A lysine on one of the target's strands gives this site its character: two acids from the binder close on it from neighboring turns of a helix. Around it lie a proline-rich loop, a short helix and the chain's greasy, aromatic tail. The target is a CMP/dCMP-type deaminase domain-containing protein from the Terrabacteria group, and the binder is a small helical protein of 71 residues. Every structure here was modeled, and every verdict on binding is a prediction drawn from a modeled interface, not a measurement.

Target sequence: MVNELERLLSNSNSPYDKECFSCIVVMKDGNTFSGVTVKNSVFRDAIYAEQAAIARAITSGYKYGDFAEIHIMVSTSNINDLRHINKDMIVEHFEPSSEVFLYDINRNSKIMKVGHLIFNIY
Starting binder: PTLEERFRAFAADPEEIAQNYVIALKFKRWLEKNGVNSPEDRRDYRAVEQTIAAIEAGDKREAFEIALANQ

The two are predicted to dock like this:
Amino acid sequence: MVNELERLLSNSNSPYDKECFSCIVVMKDGNTFSGVTVKNSVFRDAIYAEQAAIARAITSGYKYGDFAEIHIMVSTSNINDLRHINKDMIVEHFEPSSEVFLYDINRNSKIMKVGHLIFNIY
Amino acid sequence: PTLEERFRAFAADPEEIAQNYVIALKFKRWLEKNGVNSPEDRRDYRAVEQTIAAIEAGDKREAFEIALANQ
């Protein structure tokens, strides 16, 4: 999982910021979908890594209740930079008891429930 | 950043506060449906109730402090 997340970071087109993210969502049937940050000069048009991964799963026919866990890596050496993830997209598709796996580029890791995202603040 | 700087950023971000409110409501409903049985469930339920109450009261400092205490 972590090796794949790191490999995915190189695919991000994030020339405007130091940080970018990679994401893998794991479905209950074991299938996975990946996403990376897609930056745009107009920030509101940018795509979060979790948005991309979830959108691919939905496009492939999965729905709410099919999502098992989510893994997100930030390109920086500070795991606290993962406080900038898109909580709304995650909460919309994952049960509160589902696990969120967070990593930085140095492979520091943190696991939390989706429901505990209320504690993942700046 | 200092804790005060973090608080000011939190309090000035209505989207984050709204996200936390929605997540707290969803988590509360999930706990009620699935049962509040374990010590962890009871801790989570209390934290969620306190978060909802703080946000509804407009007490952004309390909402921030609850999140810090449960990190």

The lysine is the target's Lys113, held by the binder's Glu40 and Asp44 on helix 3. Helix 2 of the binder ran along the target's Lys87, Val91 and Ile118, with Phe27 and Trp30 at Pro96. Helices 1 and 4 covered Phe119 and Ile121. This starting design was the first reference. Each mutant below changed two residues of the current reference.

### Mutant 1: Q19E and K26F

Both substitutions, Q19E and K26F, fell on helix 2. Together they gave a predicted loss, and the reference stayed. Gln19 had hydrogen-bonded to the target's Asp88; Glu19 bonded instead to the backbone of Lys87 and Asp88, with its negative charge close to that of Asp88. Phe26 kept Lys26's contact with Val91 and added Pro96, while Trp30 lost its hydrogen bond to Glu95. Two acids side by side may have cost something, but the pair cannot be separated.

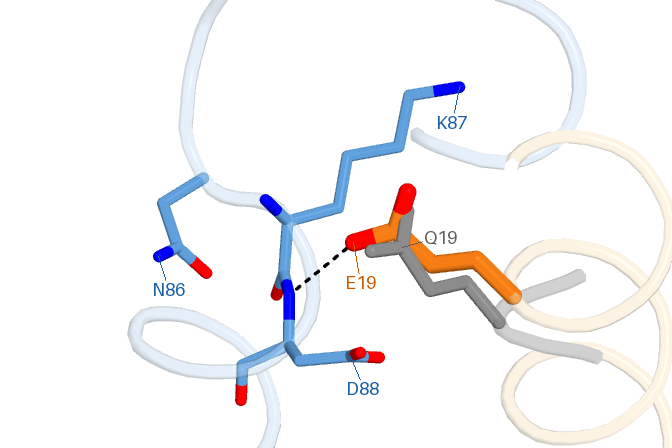
Q19E in close-up, with the old side chain in gray, the new one in orange, and the target's Asn86, Lys87 and Asp88 in blue. Throughout, dashed lines are the polar contacts of just the one model drawn; the discussion ignores those that don't recur across predictions.

### Mutant 2: D13L and Q19D

D13L changed a loop residue and Q19D returned to helix 2. The prediction was essentially unchanged, so the reference stayed. Asp13 had only grazed the target's Tyr122, and Leu13 made no steady contact. Asp19 lost the hydrogen bond to Asp88 and sat near it with like charge. Since that pairing brought no net loss here, it probably does not decide the outcome by itself.

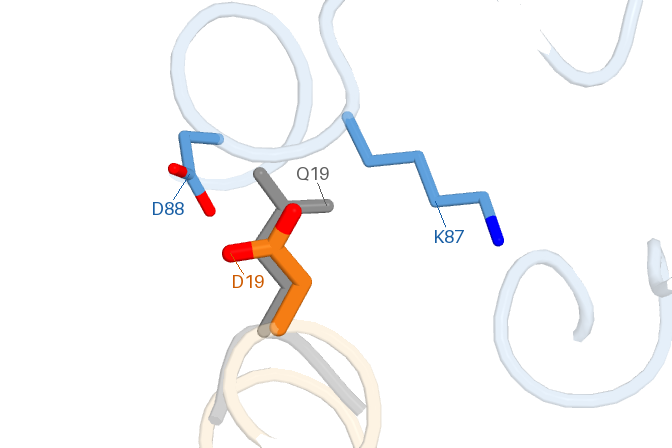
Q19D beside the target's Lys87 and Asp88.

### Mutant 3: F10K and Q71H

F10K altered helix 1, and Q71H the binder's last residue. The result was a large predicted loss; the reference stayed. Phe10 had rested against the target's Ile121, whereas Lys10 lay against Arg83 and near the like charge of Lys87. His71 exchanged Gln71's contacts with Phe119 for a hydrogen bond to Lys110 and contact with Tyr122. Arg6 and Asn20 also lost hydrogen bonds to the target's backbone. A likely contributor is the placing of a positive charge where a greasy ring had met isoleucine.

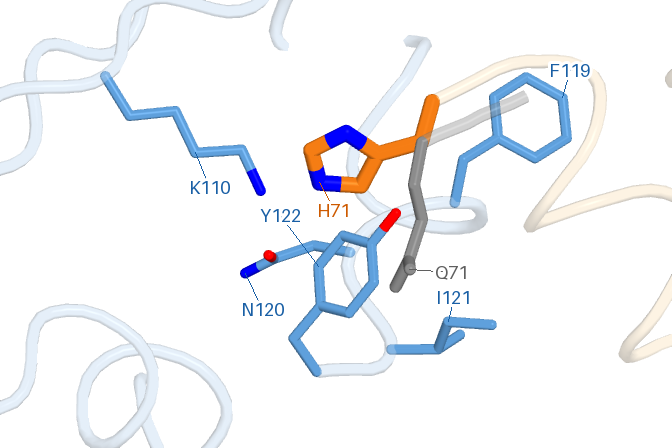
Q71H near the target's Lys110, Phe119, Asn120, Ile121 and Tyr122.

### Mutant 4: N20H and Q71N

N20H sat mid-helix 2 and Q71N at the chain end. No real change was predicted, and the reference stayed. Asn20 had hydrogen-bonded to both Lys87 and the backbone of Ile118; His20 kept only the second, along with its contact against Ile118. Asn71 lost Gln71's hydrogen bond to the backbone of Phe119 and merely brushed Lys110, Phe119 and Ile121. The bond to Lys87 may therefore matter little, though a partner's effect could mask its loss.

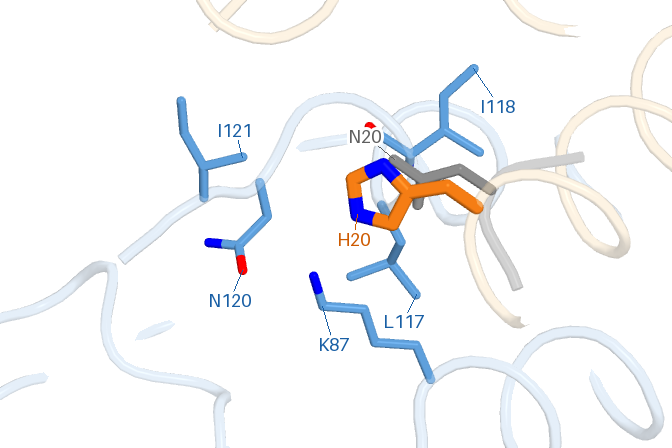
N20H with the target's Lys87, Leu117, Ile118, Asn120 and Ile121.

### Mutant 5: N20L and W30V

N20L and W30V both changed helix 2. The pair was expected to hurt binding badly, so the reference stayed. Leu20 still touched Ile118 but lost both of Asn20's hydrogen bonds. Val30 kept contact with Pro96, while Trp30's contact with Ser97 and hydrogen bond to Glu95 disappeared. Ile23 and Lys26 also came away from Val91. Leucine's side chain cannot hydrogen-bond and valine is far smaller than tryptophan, so either change could have contributed.

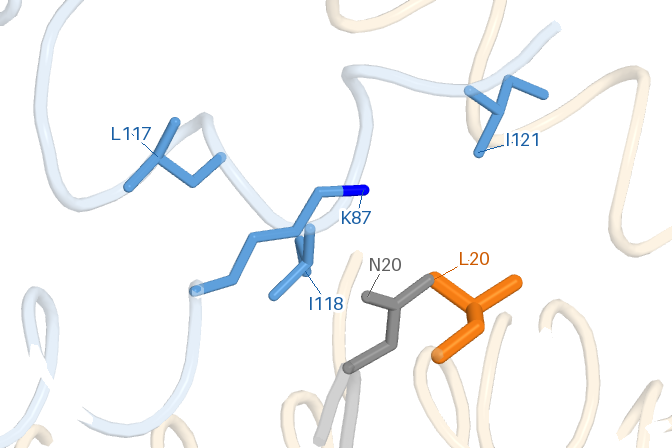
N20L with the target's Lys87, Leu117, Ile118 and Ile121.

### Mutant 6: D44N and Q71D

D44N touched the acid pair on helix 3, and Q71D the chain end. A loss was predicted, and the reference stayed. Asn44 kept Asp44's hydrogen bond and contact with His116 but gave up the salt bridge to Lys113. Asp71 gained salt bridges to Arg83 and Lys110 in place of Gln71's contacts with Phe119. Losing the charge that faced Lys113 probably hurt, and the new salt bridges evidently did not make up the difference.

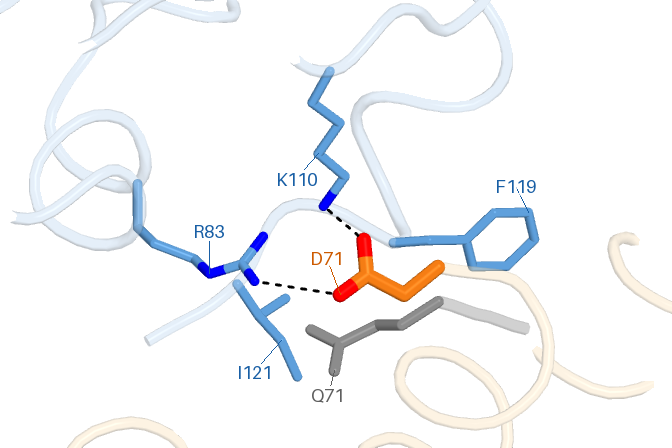
Q71D with the target's Arg83, Lys110, Phe119 and Ile121.

### Mutant 7: L68N and N70Q

L68N and N70Q lay close together on helix 4. They brought a predicted loss, leaving the reference in place. Leu68 had packed against Ile121, which Asn68 only grazed. Gln70 held on to Asn70's contact with Phe119, although neighboring Gln71 lost its own. The likelier culprit is L68N, because a polar side chain suits isoleucine poorly.

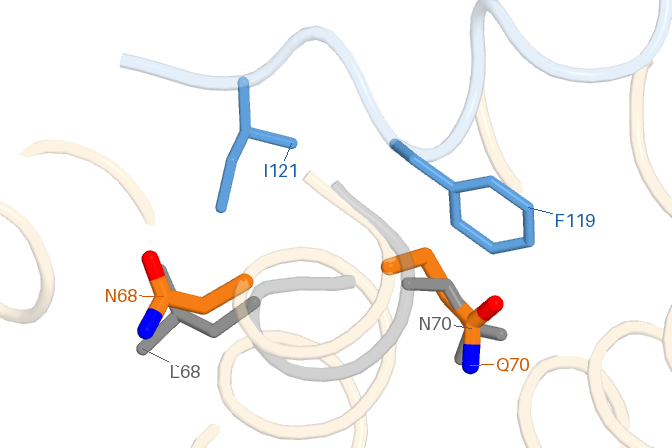
L68N and N70Q beside the target's Phe119 and Ile121.

### Mutant 8: E16L and L68I

E16L was on helix 2 and L68I on helix 4. Binding was predicted to stay about level, and so did the reference. Leu16 gave up Glu16's salt bridge with Lys87 but kept its contact with Tyr122. Ile68 only skimmed Ile121, where Leu68 had packed. The salt bridge from position 16 was perhaps worth little, although the two effects were not isolated.

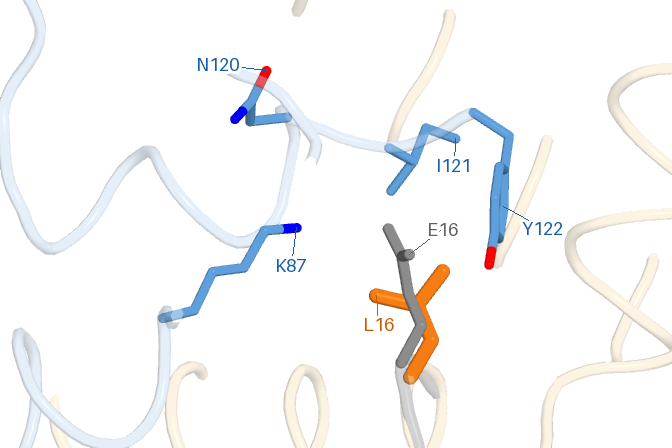
E16L with the target's Lys87, Asn120, Ile121 and Tyr122.

### Mutant 9: D13F and N20Q

D13F revisited the loop and N20Q the middle of helix 2. Again there was no meaningful predicted change, and the reference stayed. Phe13 found no steady partner on the target. Gln20 lost the hydrogen bond to Lys87 but kept the one to the backbone of Ile118, as well as its contact with that residue. Keeping that backbone bond may be why glutamine was tolerated.

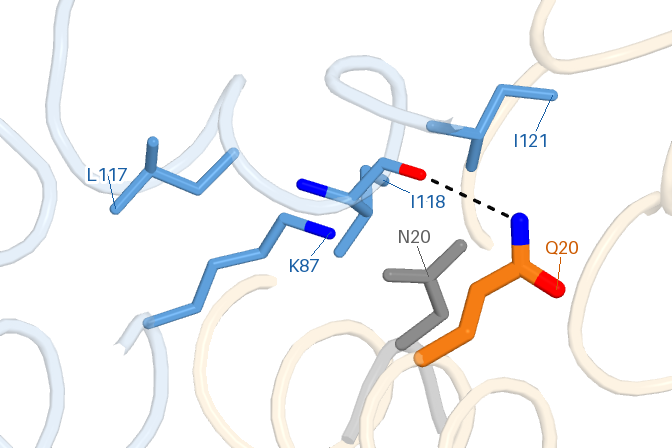
N20Q with the target's Lys87, Leu117, Ile118 and Ile121.

### Mutant 10: N20A and I66R

N20A shortened the helix 2 side chain, and I66R put a charge on helix 4. The model predicted a large loss, and the reference stayed. Asn20 had bonded to Lys87 and the backbone of Ile118, while Ile66 had only grazed Phe119. Neither new residue was placed with confidence, so the contacts cannot explain the result. Alanine's side chain is at least unable to form Asn20's hydrogen bonds.

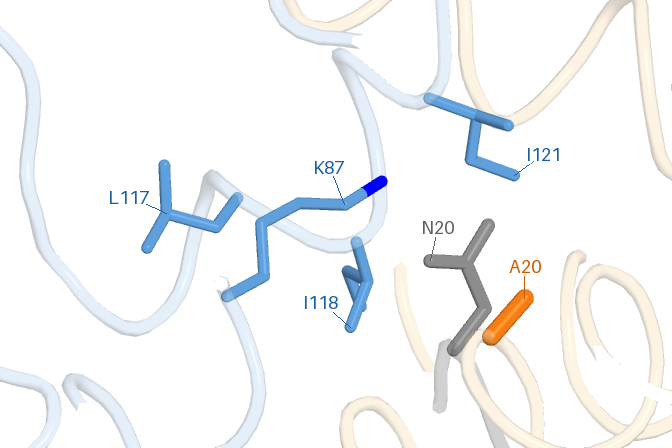
N20A with the target's Lys87, Leu117, Ile118 and Ile121.

### Mutant 11: A9E and K33R

A9E changed helix 1, and K33R the far end of helix 2. This gave a predicted gain, so both substitutions were carried into a new reference. Ala9 had no steady contact, and Glu9 just reached the target's His84. Position 33 touched nothing steadily before or after. Contacts this thin do not account for the improvement.

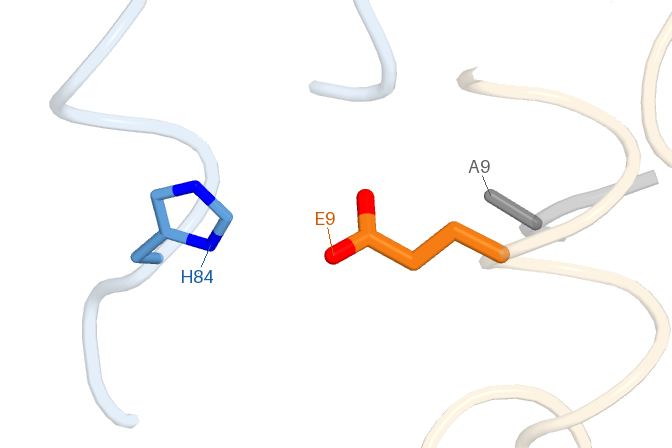
A9E beside the target's His84.

### Mutant 12: F27Y and N34R

F27Y and N34R were both on helix 2. A loss was predicted, and the reference kept A9E and K33R alone. Tyr27 retained Phe27's contacts with Pro96, Gly115 and His116 and added a hydrogen bond to Lys113. Arg34, like Asn34, touched nothing steadily. Elsewhere Glu9 gained a salt bridge to Arg83, while Asn20 lost its bond to the backbone of Ile118. That lost bond may have contributed, but the contacts at position 27 offer no explanation.

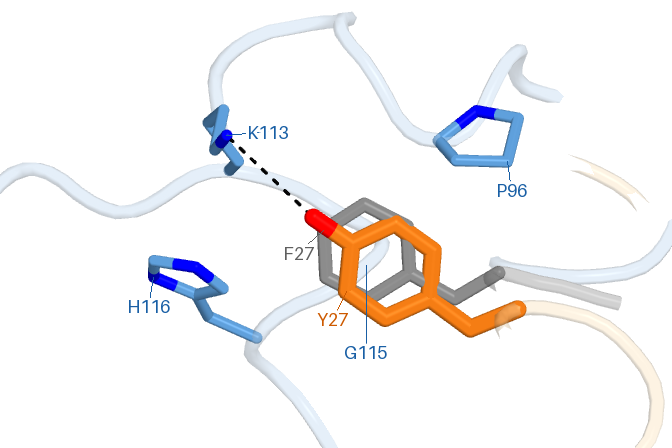
F27Y with the target's Pro96, Lys113, Gly115 and His116.

### Mutant 13: F27L and W30Y

F27L and W30Y altered both aromatic residues facing Pro96. Together they were expected to hurt severely, and the reference stayed. Leu27 kept Pro96 and Gly115 but lost His116. Tyr30 kept only Pro96, without Trp30's contact with Ser97 or hydrogen bond to Glu95. Gln19 and Asn20 lost hydrogen bonds too, though Lys26 gained a salt bridge to Asp88. Both new side chains are smaller, which probably left this patch less well covered.

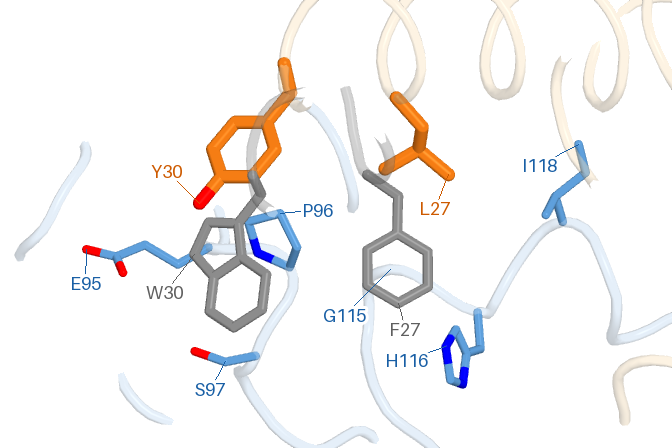
F27L and W30Y with the target's Glu95, Pro96, Ser97, Gly115, His116 and Ile118.

### Mutant 14: E40L and A67L

E40L removed an acid from helix 3, and A67L enlarged a small residue on helix 4. The outcome was a predicted loss, with the reference retained. Leu40 merely brushed Lys113 and His116 where Glu40 had formed a salt bridge, and Asp44's salt bridge to Lys113 vanished as well. Leu67 kept Phe119 and Ile121 and added Ile118. The extra greasy contact probably could not offset the missing charge beside Lys113.

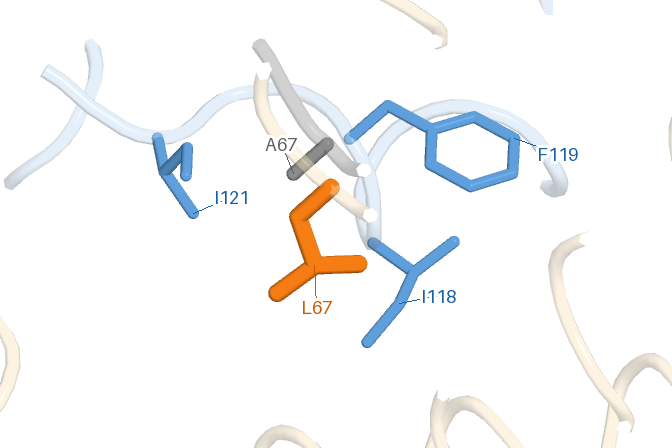
A67L with the target's Ile118, Phe119 and Ile121.

### Mutant 15: E16R and N34R

E16R reversed a charge on helix 2, and N34R was tried again, this time on that partner. A gain was predicted, and both substitutions joined A9E and K33R in the reference. Arg16 lost Glu16's salt bridge with Lys87 and made no steady contact; Arg34 made none either. Gln19 now packed against Lys87, but Arg6 lost its contact with Tyr122. These modest shifts do not explain the gain.

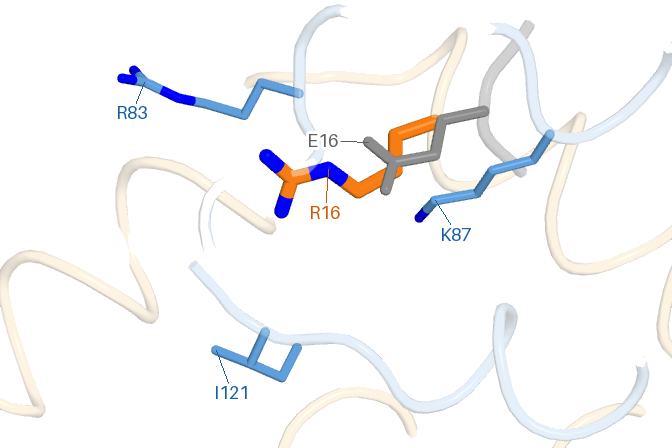
E16R with the target's Arg83, Lys87 and Ile121.

### Mutant 16: N20R and E40R

N20R and E40R placed arginines on helices 2 and 3. They produced a large predicted loss, and the reference stayed. Arg20 kept the bond to the backbone of Ile118 and added one to that of Asn120. Arg40 lost Glu40's salt bridge with Lys113 and only grazed His116, while Phe10 lost Ile121. A positive charge in place of the acid near Lys113 is a plausible cause, though N20R may share the blame.

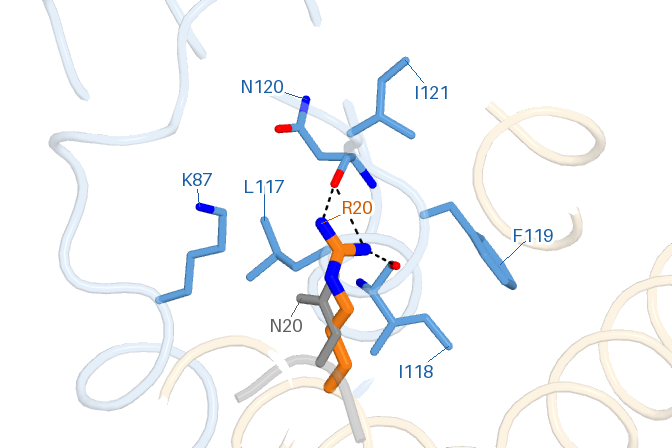
N20R with the target's Lys87, Leu117, Ile118, Phe119, Asn120 and Ile121.

### The final design

The best design overall carried A9E, K33R, E16R and N34R: PTLEERFREFAADPERIAQNYVIALKFKRWLERRGVNSPEDRRDYRAVEQTIAAIEAGDKREAFEIALANQ

It was predicted to bind far better than the starting design, through an interface modeled with confidence.

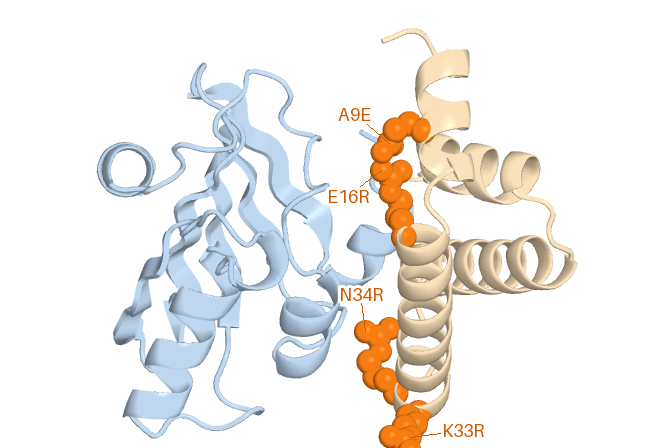
The whole final complex, with the target in pale blue, the binder in pale orange, and the side chains that differ from the start as orange spheres.

### What this target wants from a binder

The predictions favor acids at positions 40 and 44, facing the target's Lys113; every mutant that replaced one was a predicted loss, though always with a partner change. They also favor Phe27 and Trp30 against Pro96 and its neighbors. Smaller replacements there came with large losses, and even tyrosine at 27 came with a loss.

Position 20 seems to need a polar side chain of moderate size that can bond to the backbone of Ile118. Histidine and glutamine held level, whereas leucine, alanine and arginine each appeared in a large loss. Greasy residues at 10 and 68 suit Ile121, so lysine or asparagine there looks unwise.

Positions 13 and 16 appear more forgiving, and 16 even accepted arginine in a gain. The four substitutions carried forward made few or no steady contacts, and because they arrived in pairs, their separate worth remains unknown. The safest reading is to keep the acids, the aromatics and the bond to Ile118, and to explore change around the rim.